# Mutating an antibody Fv against a DUF4258 domain-containing protein

The starting design was an antibody Fv whose light chain lay across a helix and neighbouring strands of the target, a DUF4258 domain-containing protein from Eubacteriales, while its heavy chain met the far end of that helix. All structures and binding outcomes described here came from computation, and none was measured. Residues are numbered sequentially along each chain, without an antibody numbering scheme.

Target sequence: MENDILQEITRITRENGFRLTGHARDQMTARKLNTSLVKDILLNPRRLIRVDCRENDTYYKIQGGRFNRKLAVVIKDKVIVVTVM

Starting design: VH: EVQLQESGPSLVKPSQTLSLTCSVTGDSVTSKSKSWIRKFPGNKLEYMGYILDEESIYYHPSLKSRISITRDTSKNQYYLQLNSVTTEDTATYYCASSRIRVWGAGTTVTVSS VL: DIVLTQSPATLSVTPGDSVSLSCRASQSIVHFLHWYQQKSHESPRLLIKYVTTRASGIPSRFSGSGSGTDFTLSINSVETEDFGMYFCQQSLRLPYTFGGGTKLEIK

Modelled complex:
């Protein structure tokens, strides 16, 4: 299940890309991070830390990329990055 | 706006190779993944595989030894080749785009002597 | 492979009835469950993606619910154009798999 979810996130990212929410974009600016780091995590995930079901959305907290940073994402037709940690 | 249309033979003899073409209009064949799915008599659907690009191809494990999915960007087409067919390969074959969100019209292929 | 079991196999109803179609997964697929409609002599059409999200152009009488292993497609006040086959499909694990279908037919 964990590996399946991470692989599905990667497949959606490759096909349809990703989008950052305003909140995620502000966090990136504050931490001086660029979109290549986010893409690296989405294409090279290592762990699924948590799955949170809220209202009509499921939030996935994943960790990966060269710097082993964390994202919170929602899966739609694109991967929507809600939080960059 | 994306339209997919299958073409190829409706009858193939056992042990031969089944070759199908999917013609894509309204978008590039390189946009989104392109899949093949088949529906057997009795309404059973099987996901056969996809191509996203020449380095990102998936085949169903049960078909891996005899299936090939390729594309030709200059013709805006992608292809299914299924080798060594048997009567069990008789089905309606569909091409599909965008993680099977958009389906072609389907083409029925009978494998018979 | 993840097996999807649809029930009932056939559902006979009169236009105006409300119905529910079941799809059960052999293991949790979280919310990676989609619904398709296939009318006679047509290709499948996406109805609902990710359990609850209607595809573009799909009437609001179609709705989906469930999570994990148990999923339901509901049709509120069936119309004559709704008769046909309904399939669920999972996209958590390759190969993607489909349920065996539910035939919705006129009583």
């Amino acid at each position: 299940m964990e590996n399946d979810i991470l692989q599905e996130i990667t497949r959606i990212t490759r096909e349809n890309g990703f989008r950052l929410t305003g909140h995620a974009r502000d966090q990136m600016t504050a931490r001086k991070l660029n979109t290549s780091l986010v893409k690296d995590i989405l294409l090279n995930p290592r762990r699924l830390i948590r799955v949170d079901c809220r209202e009509n959305d499921t939030y996935y907290k994943i960790q990966g990329g060269r710097f082993n940073r964390k994202l919170a994402v929602v899966i739609k037709d694109k991967v929507i990055v809600v939080t960059v940690m | 706006e994306v339209q997919l249309q299958e073409s190829g033979p409706s009858l193939v003899k056992p042990s031969q190779t089944l070759s199908l073409t999917c013609s894509v209009t309204g978008d590039s064949v390189t946009s989104k993944s392109k899949s093949w799915i088949r529906k057997f008599p009795g309404n059973k659907l099987e996901y056969m595989g996809y191509i996203l690009d020449e380095e990102s191809i998936y085949y169903h494990p049960s078909l891996k030894s005899r299936i090939s999915i390729t594309r030709d960007t200059s013709k805006n087409q992608y292809y299914l080749q299924l080798n060594s067919v048997t009567t069990e390969d008789t089905a309606t074959y569909y091409c599909a785009s965008s993680r099977i969100r958009v389906w072609g019209a389907g083409t029925t292929v009978t494998v018979s002597s | 492979d993840i097996v999807l079991t649809q029930s009932p196999a056939t559902l006979s109803v009169t236009p105006g009835d409300s119905v529910s179609l079941s799809c059960r997964a052999s293991q949790s697929i979280v919310h990676f469950l989609h619904w398709y409609q296939q009318k006679s002599h047509e290709s499948p059409r996406l109805l609902i993606k990710y359990v609850t999200t209607r595809a573009s152009g799909i009437p609001s009488r179609f709705s989906g619910s469930g999570s994990g292993t148990d999923f339901t497609l509901s049709i509120n006040s069936v119309e004559t154009e709704d008769f046909g086959m309904y399939f669920c499909q999972q996209s958590l694990r390759l190969p993607y798999t489909f349920g065996g279908g539910t035939k919705l037919e006129i009583k």

Heavy-chain Lys32, Ser33 and Arg99 gathered around target Glu15, with Arg99 also forming a salt bridge to Glu8. Light-chain His31, Phe32 and Tyr50 covered a patch made of target Thr58, Tyr60, Ile75 and Lys76, and light-chain Lys49 paired with target Asp77. CDR-L3 ran along the helix, touching target Asp4, Ile5, Glu8 and Arg11.

## Round 1: heavy-chain L52I + S98R + R101S, light-chain F32I

Predicted affinity fell sharply with these mutations, and the starting design remained the current lead. The variant could not be placed on the target with confidence. Light-chain Phe32 in CDR-L1 had packed against target Glu8, Tyr60 and Ile75, a surface that isoleucine may be too small to cover. Heavy-chain Leu52 had rested on target Arg14, while Ser98 and Arg101 had only grazed the target. No single mutation could be blamed.

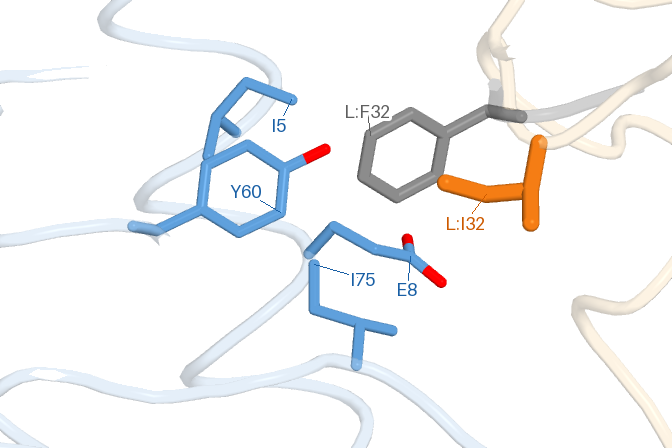
Light-chain F32I beside target Ile5, Glu8, Tyr60 and Ile75, with the old side chain in gray, the new one in orange and target residues in blue. Only one of the repeated predictions is pictured each time, with dashes for its possible hydrogen bonds; only those that persist from model to model count as bonds in the text.

## Round 2: heavy-chain L52F + S98P, light-chain L94S

This combination brought a large drop in predicted affinity and was discarded. No reliable binding mode emerged. Light-chain Leu94 had lain against target Arg11, and serine offers little surface to pack on an arginine's long stem. Proline could also have distorted CDR-H3, and phenylalanine could have crowded target Arg14.

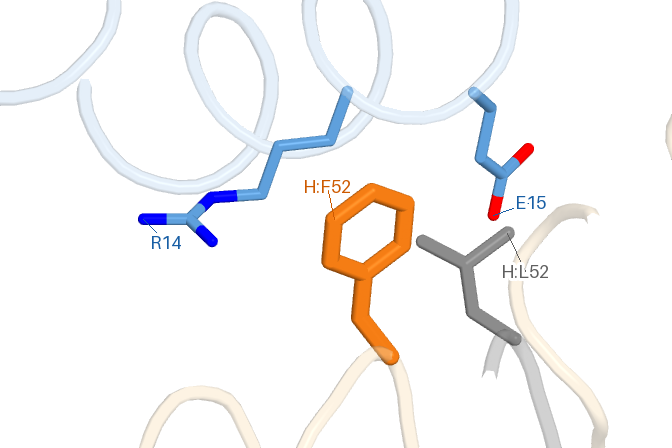
Heavy-chain L52F next to target Arg14 and Glu15.

## Round 3: heavy-chain I100M

With I100M, predicted affinity rose, and the variant became the current lead. Neither isoleucine nor methionine at this CDR-H3 position kept a steady contact with the target, so the contacts did not explain the gain. The unbranched, more flexible methionine may have helped the loop position neighbouring Arg99.

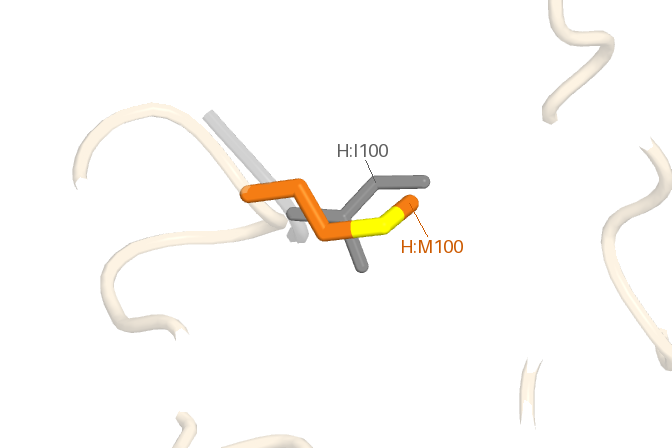
Heavy-chain I100M, with no target residue near enough to be drawn.

## Round 4: heavy-chain S33R + R99K, light-chain Y50T + S91F

Predicted affinity fell far below that of the current lead, which was kept. The variant's placement was uncertain. Heavy-chain Ser33 had hydrogen-bonded to target Glu15, and Arg99 had paired with Glu8; lysine keeps that charge but has a shorter reach and fewer hydrogen-bond donors. In the light chain, Y50T removed a ring from target Ile75 and Lys76, while S91F added one near Glu8 and Arg11. Any of these could have contributed.

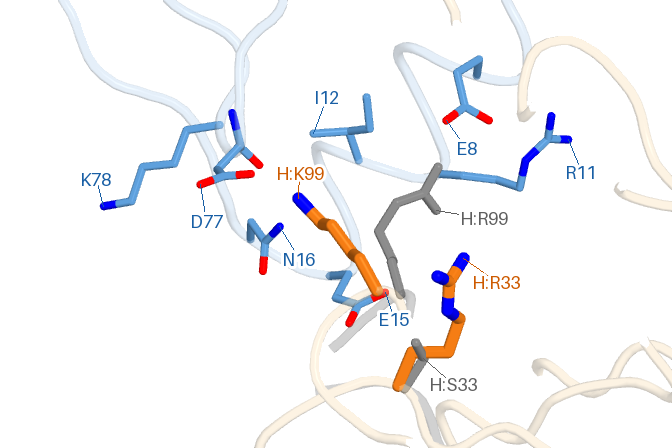
Heavy-chain R99K + S33R, laid onto the earlier design's pose, with target Glu8, Arg11, Glu15 and their neighbours.

## Round 5: heavy-chain Y50N, light-chain S28A + Y50W

These mutations raised predicted affinity and were carried forward together. Light-chain Trp50 in CDR-L2 kept the tyrosine's packing on target Ile75 and Lys76, reached Ile12 as well, and hydrogen-bonded to Asp77. A broad indole with an NH donor suits a greasy patch bordered by an acid, making this the likeliest contributor, though it was not tested alone.

Heavy-chain Asn50 gave up a faint contact with target Arg11, and light-chain Ala28 stayed marginal. Elsewhere, heavy-chain Arg99 gained a salt bridge to target Glu15, and light-chain His31 bonded to the backbone of target Ile75.

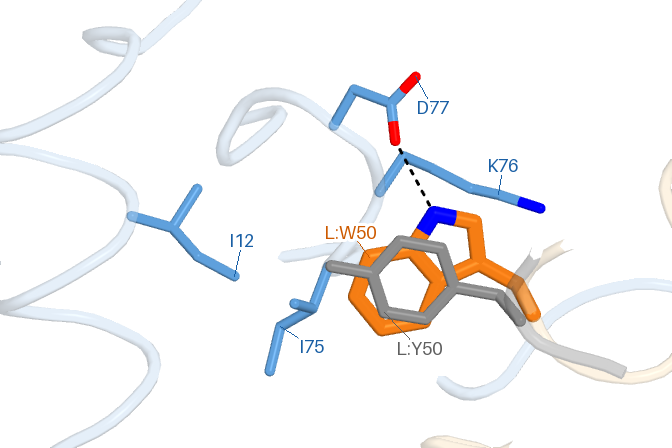
Light-chain Y50W among target Ile12, Ile75, Lys76 and Asp77.

## Round 6: heavy-chain L52R + R99L, light-chain Y96F

A steep fall in predicted affinity followed, leaving the current lead in place. The modelled complex was too uncertain to read. Leucine could not replace the salt bridges from heavy-chain Arg99 to target Glu8 and Glu15, and phenylalanine lacked the hydroxyl with which light-chain Tyr96 had bonded to Glu8. Stripping both polar partners from Glu8 was probably costly, and heavy-chain Arg52 may have been repelled by target Arg14.

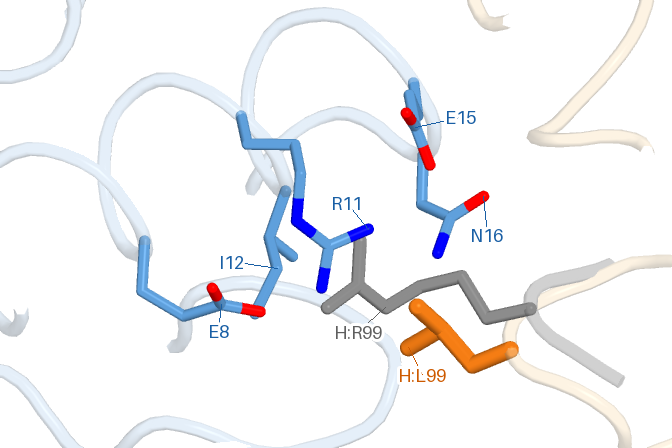
Heavy-chain R99L with target Glu8, Arg11, Ile12, Glu15 and Asn16.

## Round 7: heavy-chain S33K + L52H, light-chain L94W

Predicted affinity dropped heavily, and the set was not retained. It yielded no dependable docking arrangement. Heavy-chain Ser33 had packed on target Glu15, heavy-chain Leu52 on Arg14 and Glu15, and light-chain Leu94 on Arg11. The replacements all added bulk against the same helix, so crowding may have outweighed any attraction between the new lysine and Glu15.

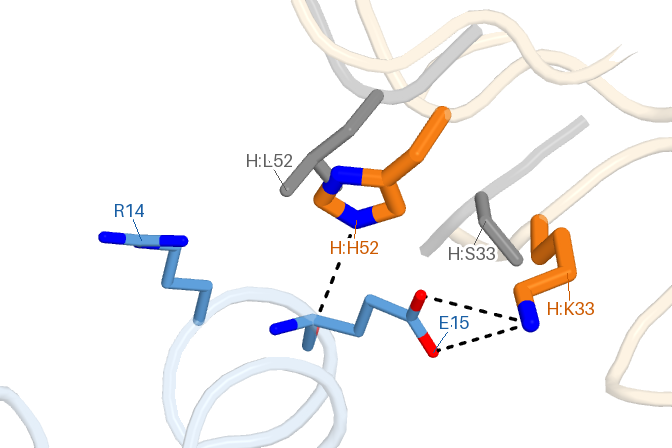
Heavy-chain L52H + S33K near target Arg14 and Glu15.

## Round 8: light-chain S91N

On its own, S91N lowered predicted affinity greatly and was rejected. Ser91 in CDR-L3 had only brushed target Glu8, yet the asparagine variant had no well-defined position on the target. So faint a contact did not account for the loss. The site may have room only for a small side chain, which would also fit the phenylalanine variant of round 4.

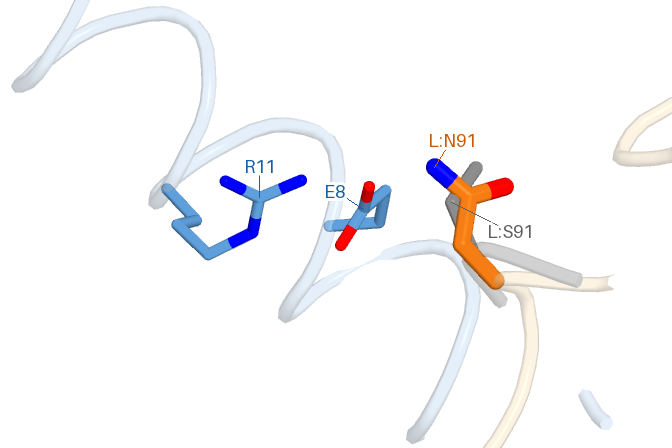
Light-chain S91N beside target Glu8 and Arg11.

## Round 9: heavy-chain L52I

Predicted affinity fell with L52I alone, so the current lead kept its leucine. Isoleucine packed on the same target residues, Arg14 and Glu15, and light-chain Val30 regained a contact with target Met1. These contacts gave no clear reason for the decline. Branching close to the backbone may fit this part of CDR-H2 less well.

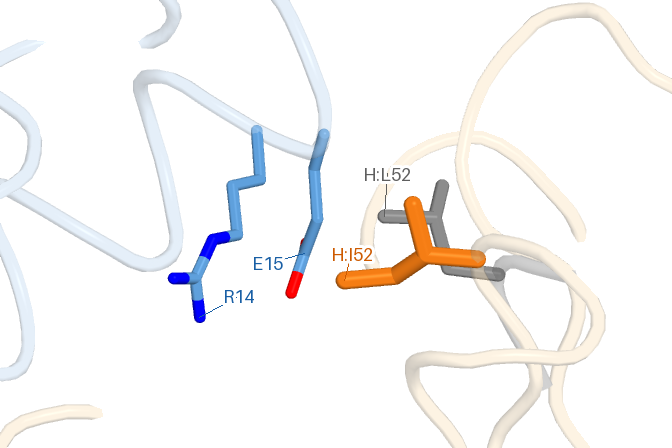
Heavy-chain L52I against target Arg14 and Glu15.

## Round 10: heavy-chain L52G, light-chain A28S + R93K + Y96R

Predicted affinity rose, and this variant took over as the current lead. Light-chain Arg96 replaced the tyrosine's hydrogen bond to target Glu8 with a salt bridge, although it sat near the like-charged Arg11. Light-chain Lys93 still packed on target Asp4 but lost the salt bridge, and A28S restored the original serine.

Heavy-chain Gly52 left the target surface, while heavy-chain Lys32 packed on Glu15, Ser33 regained its backbone hydrogen bond to it, and Arg99 lost its salt bridge to it. The new charge pair at Glu8 or extra room beside the helix may have helped, but neither was isolated.

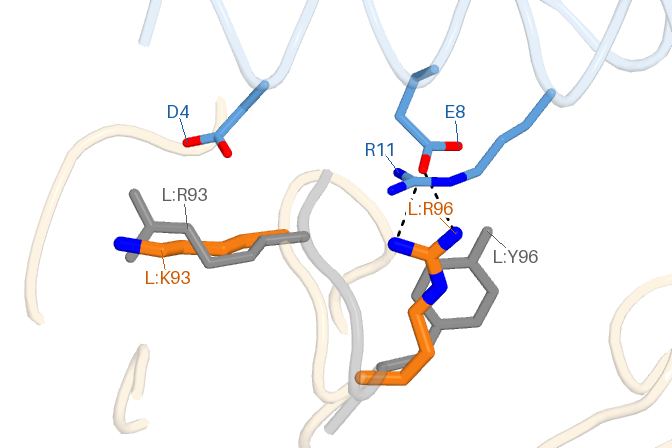
Light-chain Y96R + R93K with target Asp4, Glu8 and Arg11.

## Round 11: heavy-chain K32G + D53N, light-chain W50Y + R96Y

The outcome was a large fall in predicted affinity, and none of these mutations was adopted. Light-chain Tyr50 lost the tryptophan's contacts with target Ile12 and Asp77, and Tyr96 traded the Glu8 salt bridge for hydrogen bonds to Glu8 and Arg11. Heavy-chain Gly32 scarcely reached target Glu15 and Asn16, which lysine had held. New hydrogen bonds from heavy-chain Asn50 and Asn53 to Glu15, and a salt bridge from heavy-chain Glu54 to target Lys39, apparently did not compensate.

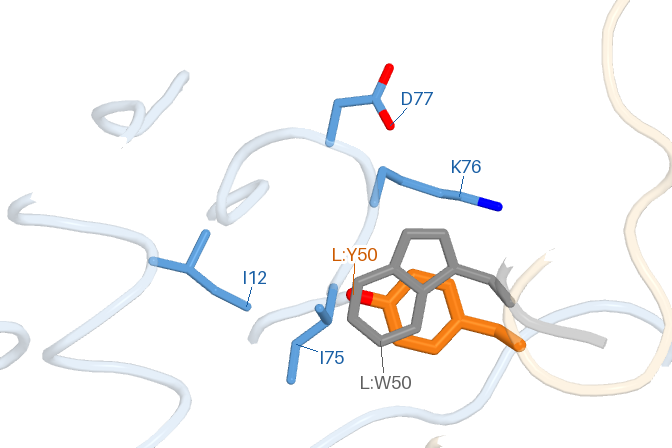
Light-chain W50Y among target Ile12, Ile75, Lys76 and Asp77.

## Round 12: light-chain L92E

This single mutation sent predicted affinity sharply down and was dropped. The variant found no convincing seat on the target. Leu92 in CDR-L3 had packed on target Met1, Asp4 and Ile5. Glutamate would weaken that hydrophobic contact and bring a negative charge near target Asp4 and Glu8, a plausible double penalty.

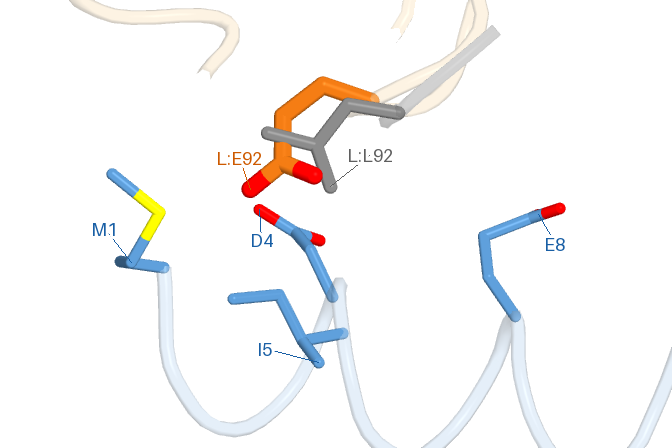
Light-chain L92E, laid onto the earlier design's pose, with target Met1, Asp4, Ile5 and Glu8.

## Round 13: heavy-chain D53W + R101E, light-chain F32R + L94E

Predicted affinity fell a long way, and the current lead stood. Light-chain Arg32 formed a salt bridge with target Glu8 and a hydrogen bond to Tyr60, but lost the phenylalanine's packing on Ile75. Light-chain Glu94 paired with target Arg11 while approaching the like-charged Glu15, and heavy-chain Glu101 sat similarly close to target Asp77. Heavy-chain Trp53 made backbone bonds to target Arg14 and Glu15, as heavy-chain Lys32 lost its contacts. The added salt bridges seemingly could not offset lost packing and new repulsion.

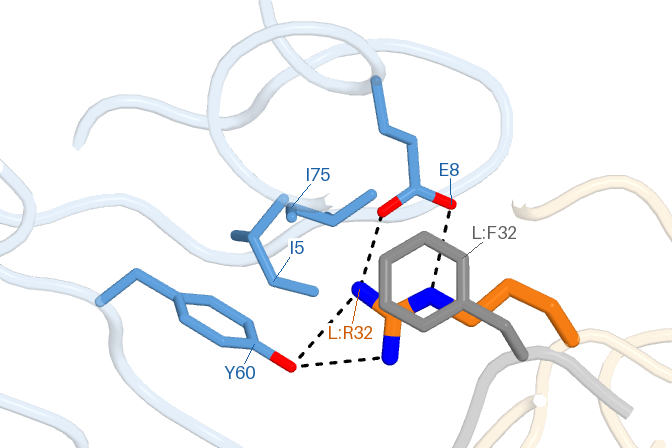
Light-chain F32R with target Ile5, Glu8, Tyr60 and Ile75.

## Round 14: light-chain S28V + W50K + T53Y + L92Y

These mutations were set aside after a large decline in predicted affinity. No trustworthy complex was obtained. W50K took the indole off target Ile12 and Ile75 and put a positive charge near Lys76. Tyrosine may have been too bulky for the place Leu92 held against target Met1, Asp4 and Ile5. Light-chain Ser28 and Thr53 had been only at the fringe of the interface.

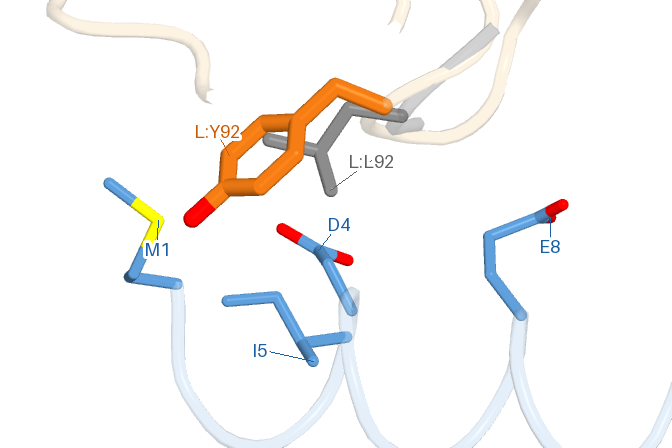
Light-chain L92Y, laid onto the earlier design's pose, beside target Met1, Asp4, Ile5 and Glu8.

## Round 15: light-chain K93R

Predicted affinity fell steeply with K93R, so lysine stayed. Arginine restored the salt bridge to target Asp4, and heavy-chain Arg99 regained its bridge to Glu15. However, heavy-chain Lys32 and Ser33 lost their hydrogen bonds to target Asn16 and Glu15, perhaps because the Fv shifted along the helix. Earlier leads had carried Arg93, so the penalty may depend on the surrounding mutations; the contacts explained its size poorly.

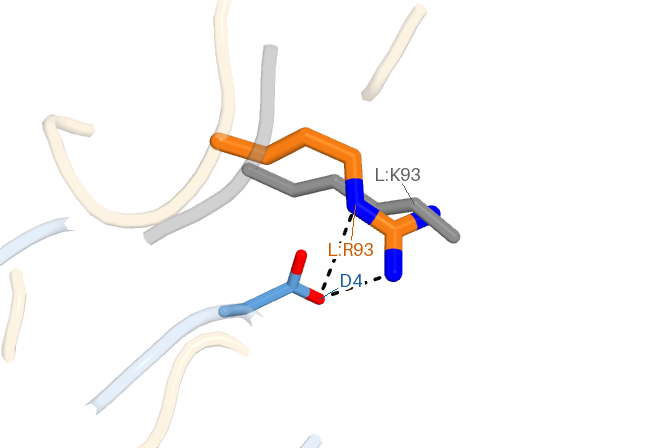
Light-chain K93R next to target Asp4.

## Round 16: heavy-chain R99Y + R101K, light-chain W50Y

A large loss of predicted affinity left the current lead unchanged. How the variant would sit remained unresolved. Tyrosine at heavy-chain position 99 could not form the arginine's salt bridge to target Glu8, and W50Y again removed the indole that had reached target Ile12 and Asp77. Both were likelier causes than R101K, at a position that had hardly touched Asp77.

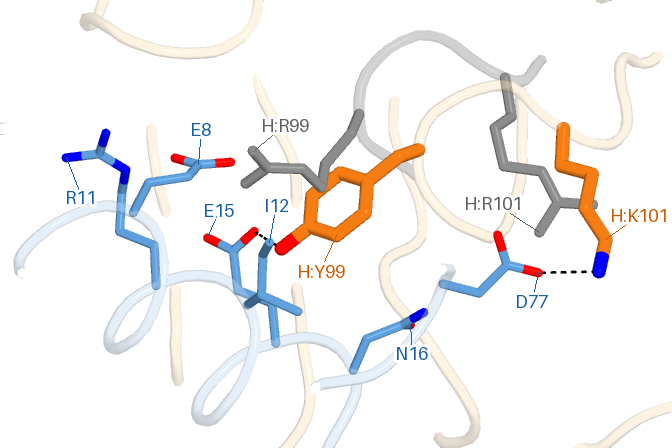
Heavy-chain R99Y + R101K with target Glu8, Glu15, Asp77 and nearby residues.

## The final design

The round 10 design was the best overall, with predicted affinity far above the start and a confidently modelled interface. It carried heavy-chain Y50N + L52G + I100M and light-chain Y50W + R93K + Y96R.

Final design: VH: EVQLQESGPSLVKPSQTLSLTCSVTGDSVTSKSKSWIRKFPGNKLEYMGNIGDEESIYYHPSLKSRISITRDTSKNQYYLQLNSVTTEDTATYYCASSRMRVWGAGTTVTVSS VL: DIVLTQSPATLSVTPGDSVSLSCRASQSIVHFLHWYQQKSHESPRLLIKWVTTRASGIPSRFSGSGSGTDFTLSINSVETEDFGMYFCQQSLKLPRTFGGGTKLEIK

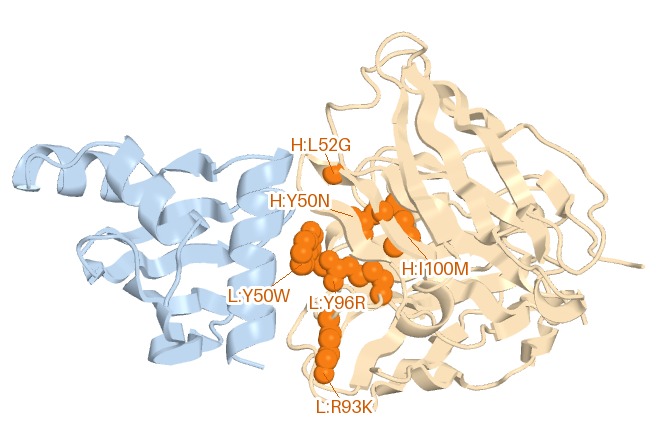
The whole final complex, with the target in pale blue, the binder in pale orange and side chains that differ from the start as orange spheres.

## What the target wants from a binder

The predictions favored positive charge around target Glu8, supplied by heavy-chain Arg99 and light-chain Arg96, and aromatic cover for target Ile75, supplied by light-chain His31, Phe32 and Trp50. Trp50 also reached target Ile12 and shared Asp77 with light-chain Lys49. Along the helix, they favored leucines at light-chain positions 92 and 94, lysine at 93 in the final background, and heavy-chain Lys32 and Ser33 to hydrogen-bond with target Asn16 and Glu15. Methionine was preferred to isoleucine at heavy-chain position 100, despite making no steady contact.

The clearest things to avoid, from single mutations, were an acid at light-chain position 92, asparagine at light-chain position 91 and isoleucine at heavy-chain position 52. Combined mutations also argued, less directly, against replacing heavy-chain Arg99, enlarging heavy-chain Ser33 or giving up the light-chain aromatic rings. Extra salt bridges did not reliably raise predicted affinity when packing or hydrogen bonds were lost elsewhere.